Shaping a nanobody against a thioredoxin family protein

A phenylalanine on a helix, with acidic and amide side chains nearby, is the landmark of this site on a thioredoxin family protein from Fusobacteriaceae. The site extends across helices to a short strand. All structures and effects described here are computed from models of the interface, not measured.

Target: MTFKELFQVGQKFEDYVEVASQGERERIPKNYSRIELPMDLIDEIKEIQDRVYILASGEMWCPDCQLNITVAKKITEINDNIKLSIISLGRGRKYLMPLLNLEEFKIPTMVILDKNFNQLGLFLEQPKTAKELEKNAENELFYLKGNFLNDTARELVQLIKG

Starting nanobody: QVQLQESGGGLVQAGSSLRLACAATGSTSSIQIMGWYRQAPGKQRGMVAIITLDGGALYADSVKGRFTISRDNAKNTVYLQMNSLKPEDTATYYCHALGVYRGGRGVTTDNYWGQGTQVTVSS

Predicted structure:
């Protein structure tokens, strides 16, 4: 399957959230409310004039997906030129992993696509600032509390603008 | 390039306070995380505190409740308020900044370090 075909068969964020368990669905308003984008970043998002597609592979049971796909959704609400479609881990592993030439497939995987569905960028799992933290329980909790949500937004904007 | 300049170190008695400052200059728009690390002779450099652009702060267990990190994004400056200092806090304190840049299909990071400032706590 192509990037375009995968985008077309994916779910809107609202449908992606609706199929989750009640506990999983309840976390989305909490994560959404934690996203407080600074005005300069909002302005950068609004300046994007071309159509952009974000194709995400993810699952509601995945905490990284709950955090980072919700950021992508917030960005689409700021600028209607930016569209989001979400496919399952299973479809991601079967069809998206080969297209990206990845040796392993982890979620979320978010592919940034231009108006012609050519790849502009790739976001894997977590923002780079969170990945730089030493791996321990305290640092993981710091991340899970949403301290890097705006870093995800900054990274996605960098991938869009180039 | 980003350049980091620390200030505020010195020799103090146990129980005293010190405030470190670190100013970033150069291509500072890429900086997302700033922080403080310390290294005593014969030991590895360890994290003391970090702070995100948005004010989220993370501390080493050994300094929680005694040290406070803050930043002034307009001045590109990070501060470390060190209260109730102990002899085991004696170290060279290094300012750190993490820059994030577009690279290939994703983003890349660069690490910037200050020259260090000595903090010595006598009993």
């Amino acid at each position: 399957m192509t990037f375009k075909e995968l985008f077309q068969v994916g779910q809107k964020f609202e449908d992606y959230v609706e199929v989750a368990s009640q506990g999983e669905r309840e976390r989305i308003p909490k994560n959404y409310s934690r996203i407080e984008l600074p005005m300069d970043l909002i302005d950068e998002i609004k300046e994007i004039q071309d159509r952009v597609y974000i194709l995400a592979s993810g699952e509601m049971w995945c905490p990284d997906c709950q955090l980072n796909i919700t950021v992508a959704k917030k960005i689409t609400e700021i600028n209607d030129n930016i569209k989001l479609s979400i496919i399952s881990l299973g479809r991601g592993r079967k069809y998206l992993m080969p297209l990206l030439n990845l040796e392993e497939f982890k979620i979320p995987t978010m592919v940034i696509l231009d108006k012609n569905f050519n790849q502009l960028g790739l976001f894997l799992e977590q923002p780079k600032t969170a990945k730089e933290l030493e791996k321990n329980a305290e640092n993981e909790l710091f991340y899970l509390k949403g301290n890097f949500l705006n870093d995800t937004a900054r990274e996605l904007v960098q991938l869009i603008k180039g | 390039q980003v350049q980091l300049q620390e200030s505020g170190g010195g020799l103090v008695q146990a129980g005293s306070s010190l405030r470190l400052a670190c100013a970033a200059t150069g291509s500072t728009s890429s900086i997302q995380i700033m922080g403080w690390y310390r290294q005593a002779p014969g030991k590895q450099r360890g994290m003391v505190a970090i702070i995100t652009l948005d004010g989220g702060a993370l501390y080493a267990d050994s300094v929680k409740g005694r040290f406070t990190i803050s930043r002034d994004n307009a001045k590109n400056t990070v501060y470390l308020q060190m209260n109730s200092l102990k002899p085991e806090d004696t170290a060279t304190y290094y300012c750190h900044a993490l820059g994030v840049y577009r690279g290939g299909r994703g983003v890349t990071t660069d690490n910037y370090w200050g020259q260090g400032t000595q903090v010595t706590v006598s009993s």

Numbering is sequential along each chain, with no antibody scheme. The nanobody's CDR2 meets that phenylalanine, the target's Phe142, while CDR1 rests on Thr129 and CDR3 reaches the strand at Leu120 to Leu122. Substitutions are always in the nanobody, and the residues they contact are the target's. Each step is made on the running best and compared with it.

What does G106K do in CDR3, where the glycine only grazes Leu122 and Leu159? It is expected to hurt. The lysine finds no stable partner, and the nanobody's Arg102 loses its hydrogen bonds to the Leu120 and Leu159 backbone, although its Arg105 gains contacts nearby. A long, charged side chain probably suits these leucines poorly and shifts the loop.

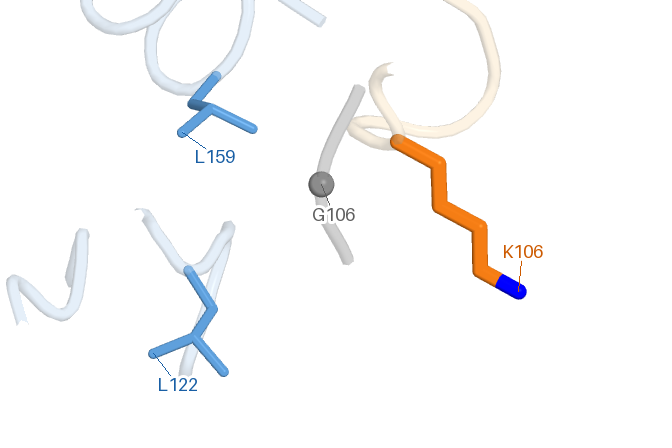
G106K beside the target's Leu122 and Leu159, with the old side chain gray, the new one orange and target residues blue. Dashes in these pictures mark polar contacts in a single prediction; a bond that most other predictions lack is treated as absent in the text.

How does I33G fare in CDR1, where the isoleucine lies against Thr129? It is predicted to be strongly deleterious. The nanobody can no longer be placed with confidence, probably because glycine removes nonpolar packing and loosens the loop.

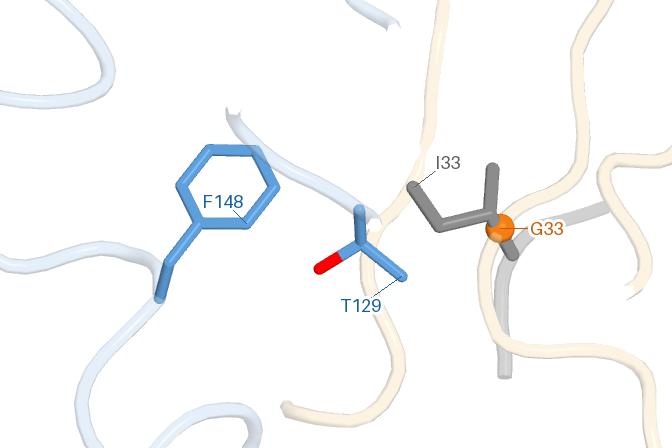
I33G with the target's Thr129 and Phe148.

What follows from L58R/R105Y? Leu58 in CDR2 rests on Phe142, while Arg105 hydrogen-bonds to Gln119 and meets Leu122 through packing and a backbone hydrogen bond. The pair is expected to hurt badly, and no reliable pose emerges. Losing leucine's fit against the aromatic ring may be responsible, but this step cannot separate the substitutions.

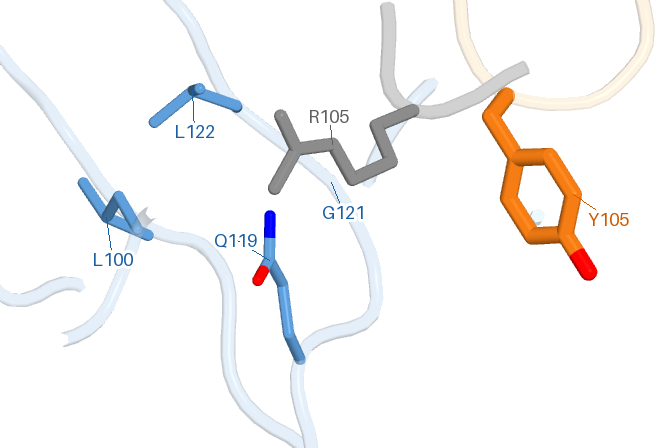
R105Y with the target's Leu100, Gln119, Gly121 and Leu122.

What about L53H/L58D/L98F, when Leu53 leans on Arg154, Leu58 on Phe142, and Leu98 on Thr129 and Glu132? The set is predicted to be highly deleterious, leaving the binding mode uncertain. Three leucine contacts change at once. One plausible liability is an aspartate beside an aromatic ring and near the acidic Glu138.

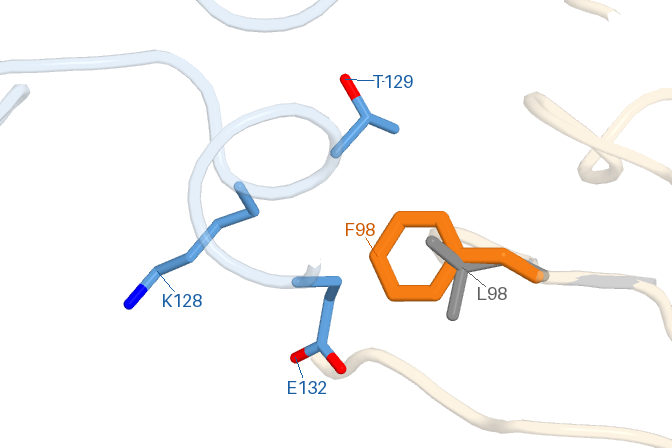
L98F, overlaid on the running best's pose, with the target's Lys128, Thr129 and Glu132.

How does CDR2 respond to T52Q/A57L, given that Thr52 sits against Phe142 and Phe148 and Ala57 just brushes Phe142? These substitutions are expected to hurt greatly. No dependable complex is modelled. Both side chains grow, so crowding against the phenylalanines is a reasonable guess.

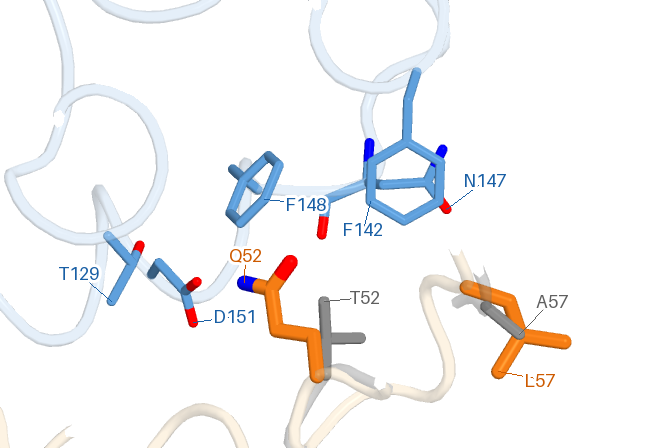
T52Q/A57L, overlaid on the running best's pose, with target residues including Phe142, Asn147 and Phe148.

What is the effect of D54S/G56Y/V100W? Asp54 hydrogen-bonds to Asn150 and forms a salt bridge with Arg154, though it lies near the like-charged Asp151. Gly56 skims Phe142 and Asn147, and Val100 skims Thr129 and Gln158. The combination is predicted to be severely deleterious, with no trustworthy pose. Serine cannot keep the salt bridge, and either large ring might lack room.

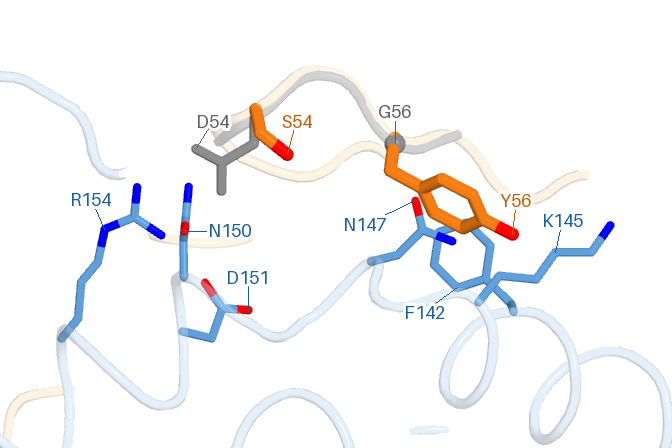
D54S/G56Y, overlaid on the running best's pose, with target residues including Phe142, Asn150 and Arg154.

Where does L53G/Y101N lead, with Leu53 resting on Arg154 and Tyr101 hardly reaching Gln158? It is expected to hurt substantially, and the nanobody's placement becomes unclear. Leucine can cover the nonpolar stem of an arginine and glycine cannot, which may matter, though the tyrosine could also support CDR3.

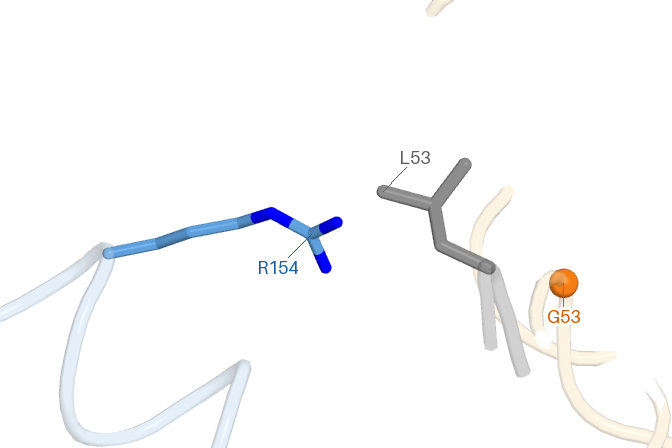
L53G with the target's Arg154.

What does G106T do at the glycine that grazes Leu122 and Leu159? It is predicted to be beneficial, and it enters the running best. Threonine now packs against Leu122. Its short, branched side chain seems to fill a space that lysine could not use.

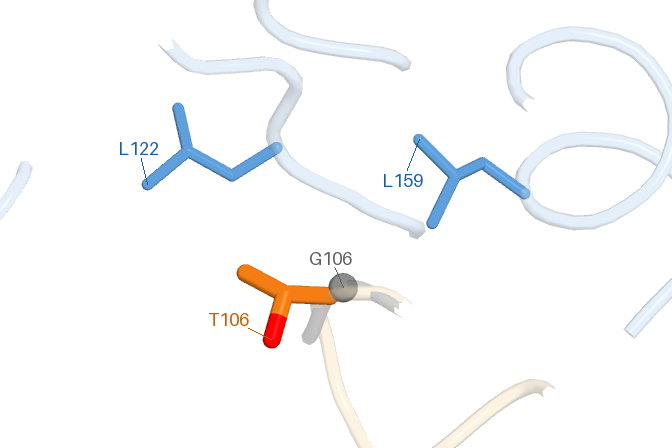
G106T with the target's Leu122 and Leu159.

How does R102K/V107I/T109S play out in CDR3? Arg102 hydrogen-bonds to the backbone of Leu120, Gln158 and Leu159 and lies against Leu159 and Gly162. Val107 contacts Lys128, Glu155, Gln158 and Leu159, while Thr109 touches Lys128 and hydrogen-bonds to Glu132. The trio is expected to help and is carried forward. Lysine keeps arginine's contacts except the bond to Gln158, isoleucine and serine retain their partners, and the nanobody's Val100 gains packing on Lys128. The loop may simply fit more snugly, but no single substitution can be credited.

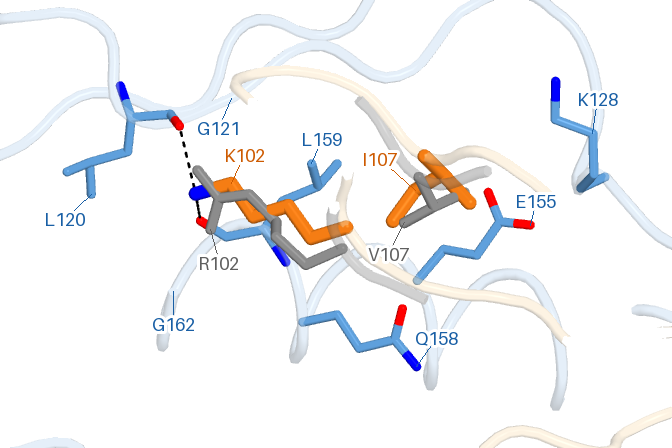
R102K/V107I with target residues including Leu120, Lys128, Glu155 and Leu159.

What comes of I33L/A57T/V100S, now that Ile33 contacts Thr129 and Phe148, Ala57 brushes Phe142, and Val100 meets Lys128 and Glu155? The predicted effect is strongly deleterious, and the model settles on no convincing arrangement. Altered branching at 33, extra bulk at 57 or lost nonpolar surface at 100 could each contribute.

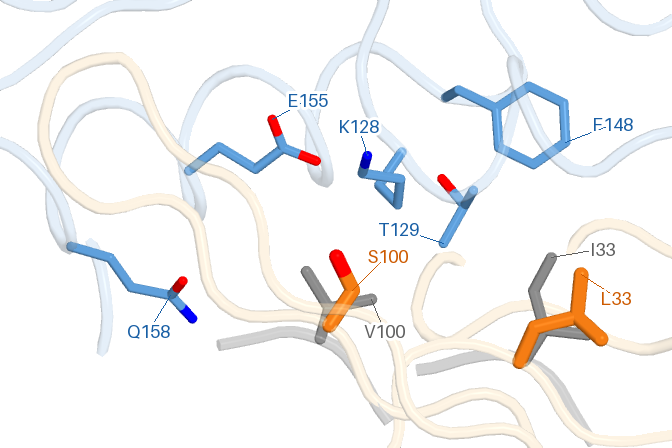
I33L/V100S, overlaid on the running best's pose, with target residues including Lys128, Thr129, Phe148 and Glu155.

What happens with G56L/A57L/S109D? Gly56 and Ala57 lie at the fringe of Phe142, the glycine also near Asn147, and Ser109 touches Lys128 and hydrogen-bonds to Glu132. Together the changes are expected to hurt badly. The pose is unresolved, perhaps because the leucines crowd CDR2 or because aspartate repels Glu132.

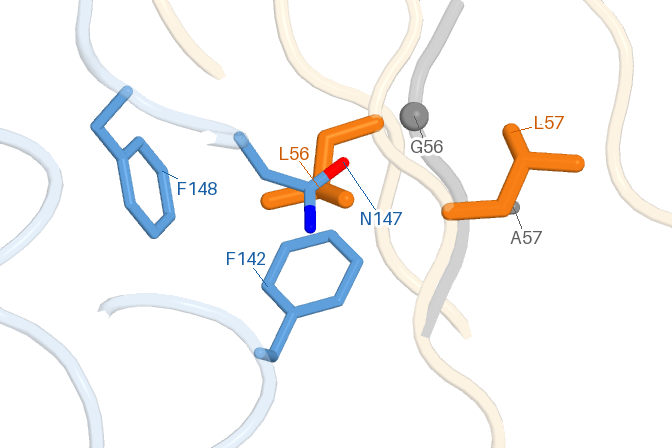
G56L/A57L, overlaid on the running best's pose, with the target's Phe142, Asn147 and Phe148.

What does L58F do alone, where the leucine now nestles among Glu138, Asn139 and Phe142? It is predicted to be highly deleterious. Phenylalanine touches the same residues, so the contacts do not explain the loss. Leucine's size and shape may matter more than hydrophobicity alone.

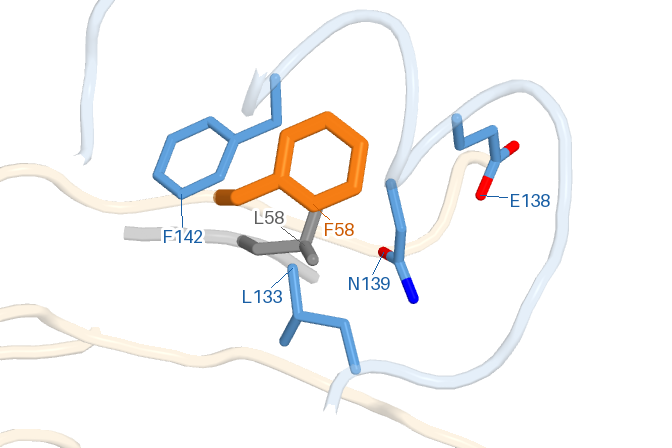
L58F with the target's Leu133, Glu138, Asn139 and Phe142.

How does L53V/T108L/S109D compare, when Leu53 covers Arg154, Thr108 scarcely meets Lys128, and Ser109 bonds to Glu132? It is expected to hurt considerably. Valine hardly reaches Arg154, leucine adds little at Lys128, and aspartate trades the hydrogen bond for a like charge beside Glu132. The nanobody's Lys102 gains contact with Gln158, but Thr52 leaves Phe142 and Thr106 leaves Leu122. Lost packing and repulsion probably both count.

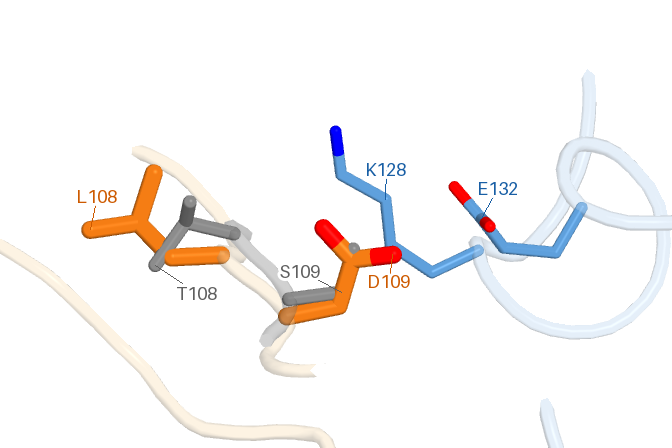
T108L/S109D with the target's Lys128 and Glu132.

What results from Q32Y/R105Y? Gln32 in CDR1 rests on Thr129, and Arg105 contacts and hydrogen-bonds to Gln119 while pairing with the Leu122 backbone. The pair is predicted to be beneficial and joins the running best. Tyr32 keeps Thr129, adds packing on Asp151 and Arg154, and hydrogen-bonds to Gln158. Tyr105 gives up the Gln119 hydrogen bond but lies along Gln119, Leu120 and Gly121, with the backbone pairing intact. The nanobody's Val100 and Lys102 gain backbone hydrogen bonds to Gln158, while Thr52 loses Phe142 and Val100 loses Lys128. Broader coverage by the rings likely explains the gain, though their shares are unknown. Since Tyr105 is tolerated here, L58R becomes the likelier cause of the L58R/R105Y result.

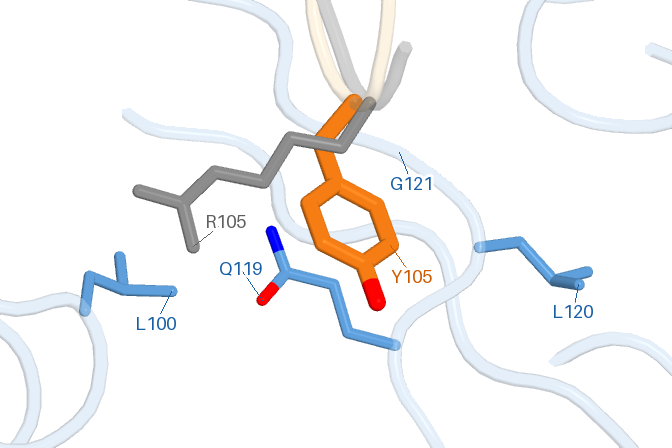
R105Y with the target's Leu100, Gln119, Leu120 and Gly121.

What about D54V/Y105R/I107W, with Asp54 engaging Asn150 and Arg154, Tyr105 lining the strand, and Ile107 against Glu155 and Leu159? This set is expected to hurt severely, and no credible pose remains. Arginine was accommodated at 105 before, so the lost salt bridge and the bulky tryptophan are the stronger suspects.

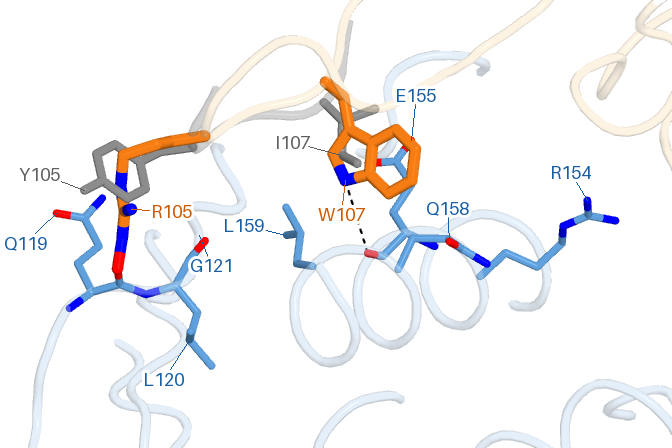
Y105R/I107W with target residues including Gln119, Leu120, Glu155 and Leu159.

How does I107R fare alone, replacing the isoleucine that meets Glu155 and Leu159? It is predicted to be strongly deleterious, with the nanobody's position left in doubt. Although arginine could in principle pair with Glu155, the spot seems to need compact nonpolar packing, and the target's Lys128 is close enough that it might repel the charge.

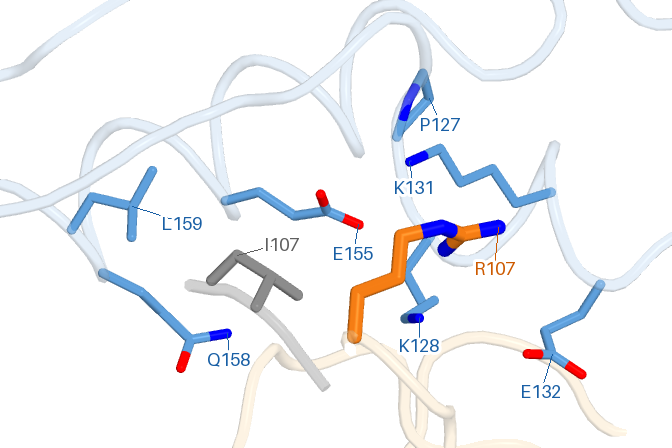
I107R, overlaid on the running best's pose, with target residues including Lys128, Glu155 and Leu159.

The best design overall carries Q32Y/R102K/R105Y/G106T/V107I/T109S. It is predicted to be far better than the start, and its interface is modelled with confidence.

Final nanobody: QVQLQESGGGLVQAGSSLRLACAATGSTSSIYIMGWYRQAPGKQRGMVAIITLDGGALYADSVKGRFTISRDNAKNTVYLQMNSLKPEDTATYYCHALGVYKGGYTITSDNYWGQGTQVTVSS

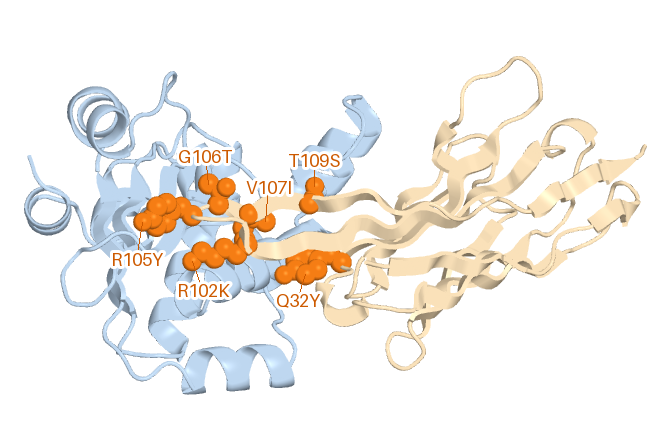
The final complex, with the target pale blue, the nanobody pale orange and side chains that differ from the start as orange spheres.

The predictions favor aliphatic side chains of the right size at the nanobody's main packing positions: isoleucine at 33 against Thr129 and Phe148, leucine at 58 against Phe142, and isoleucine or valine at 107 against Glu155 and Leu159. Threonine at 106 adds useful contact with Leu122. These preferences have support from single substitutions.

With less certainty, since the evidence comes from combined changes, they favor tyrosines at 32 and 105 to cover the helical surface and the strand, lysine or arginine at 102 to reach the target's backbone, and a small hydroxyl at 109 for Glu132. They also favor keeping Leu53 and Asp54 on Arg154, along with Thr52, Leu98 and Val100.

The changes to avoid, by these predictions, are glycine at 33, phenylalanine at 58 and long positive side chains at 106 or 107. Charge at 58, aspartate at 109 and added bulk at 52, 56 or 57 probably belong with them.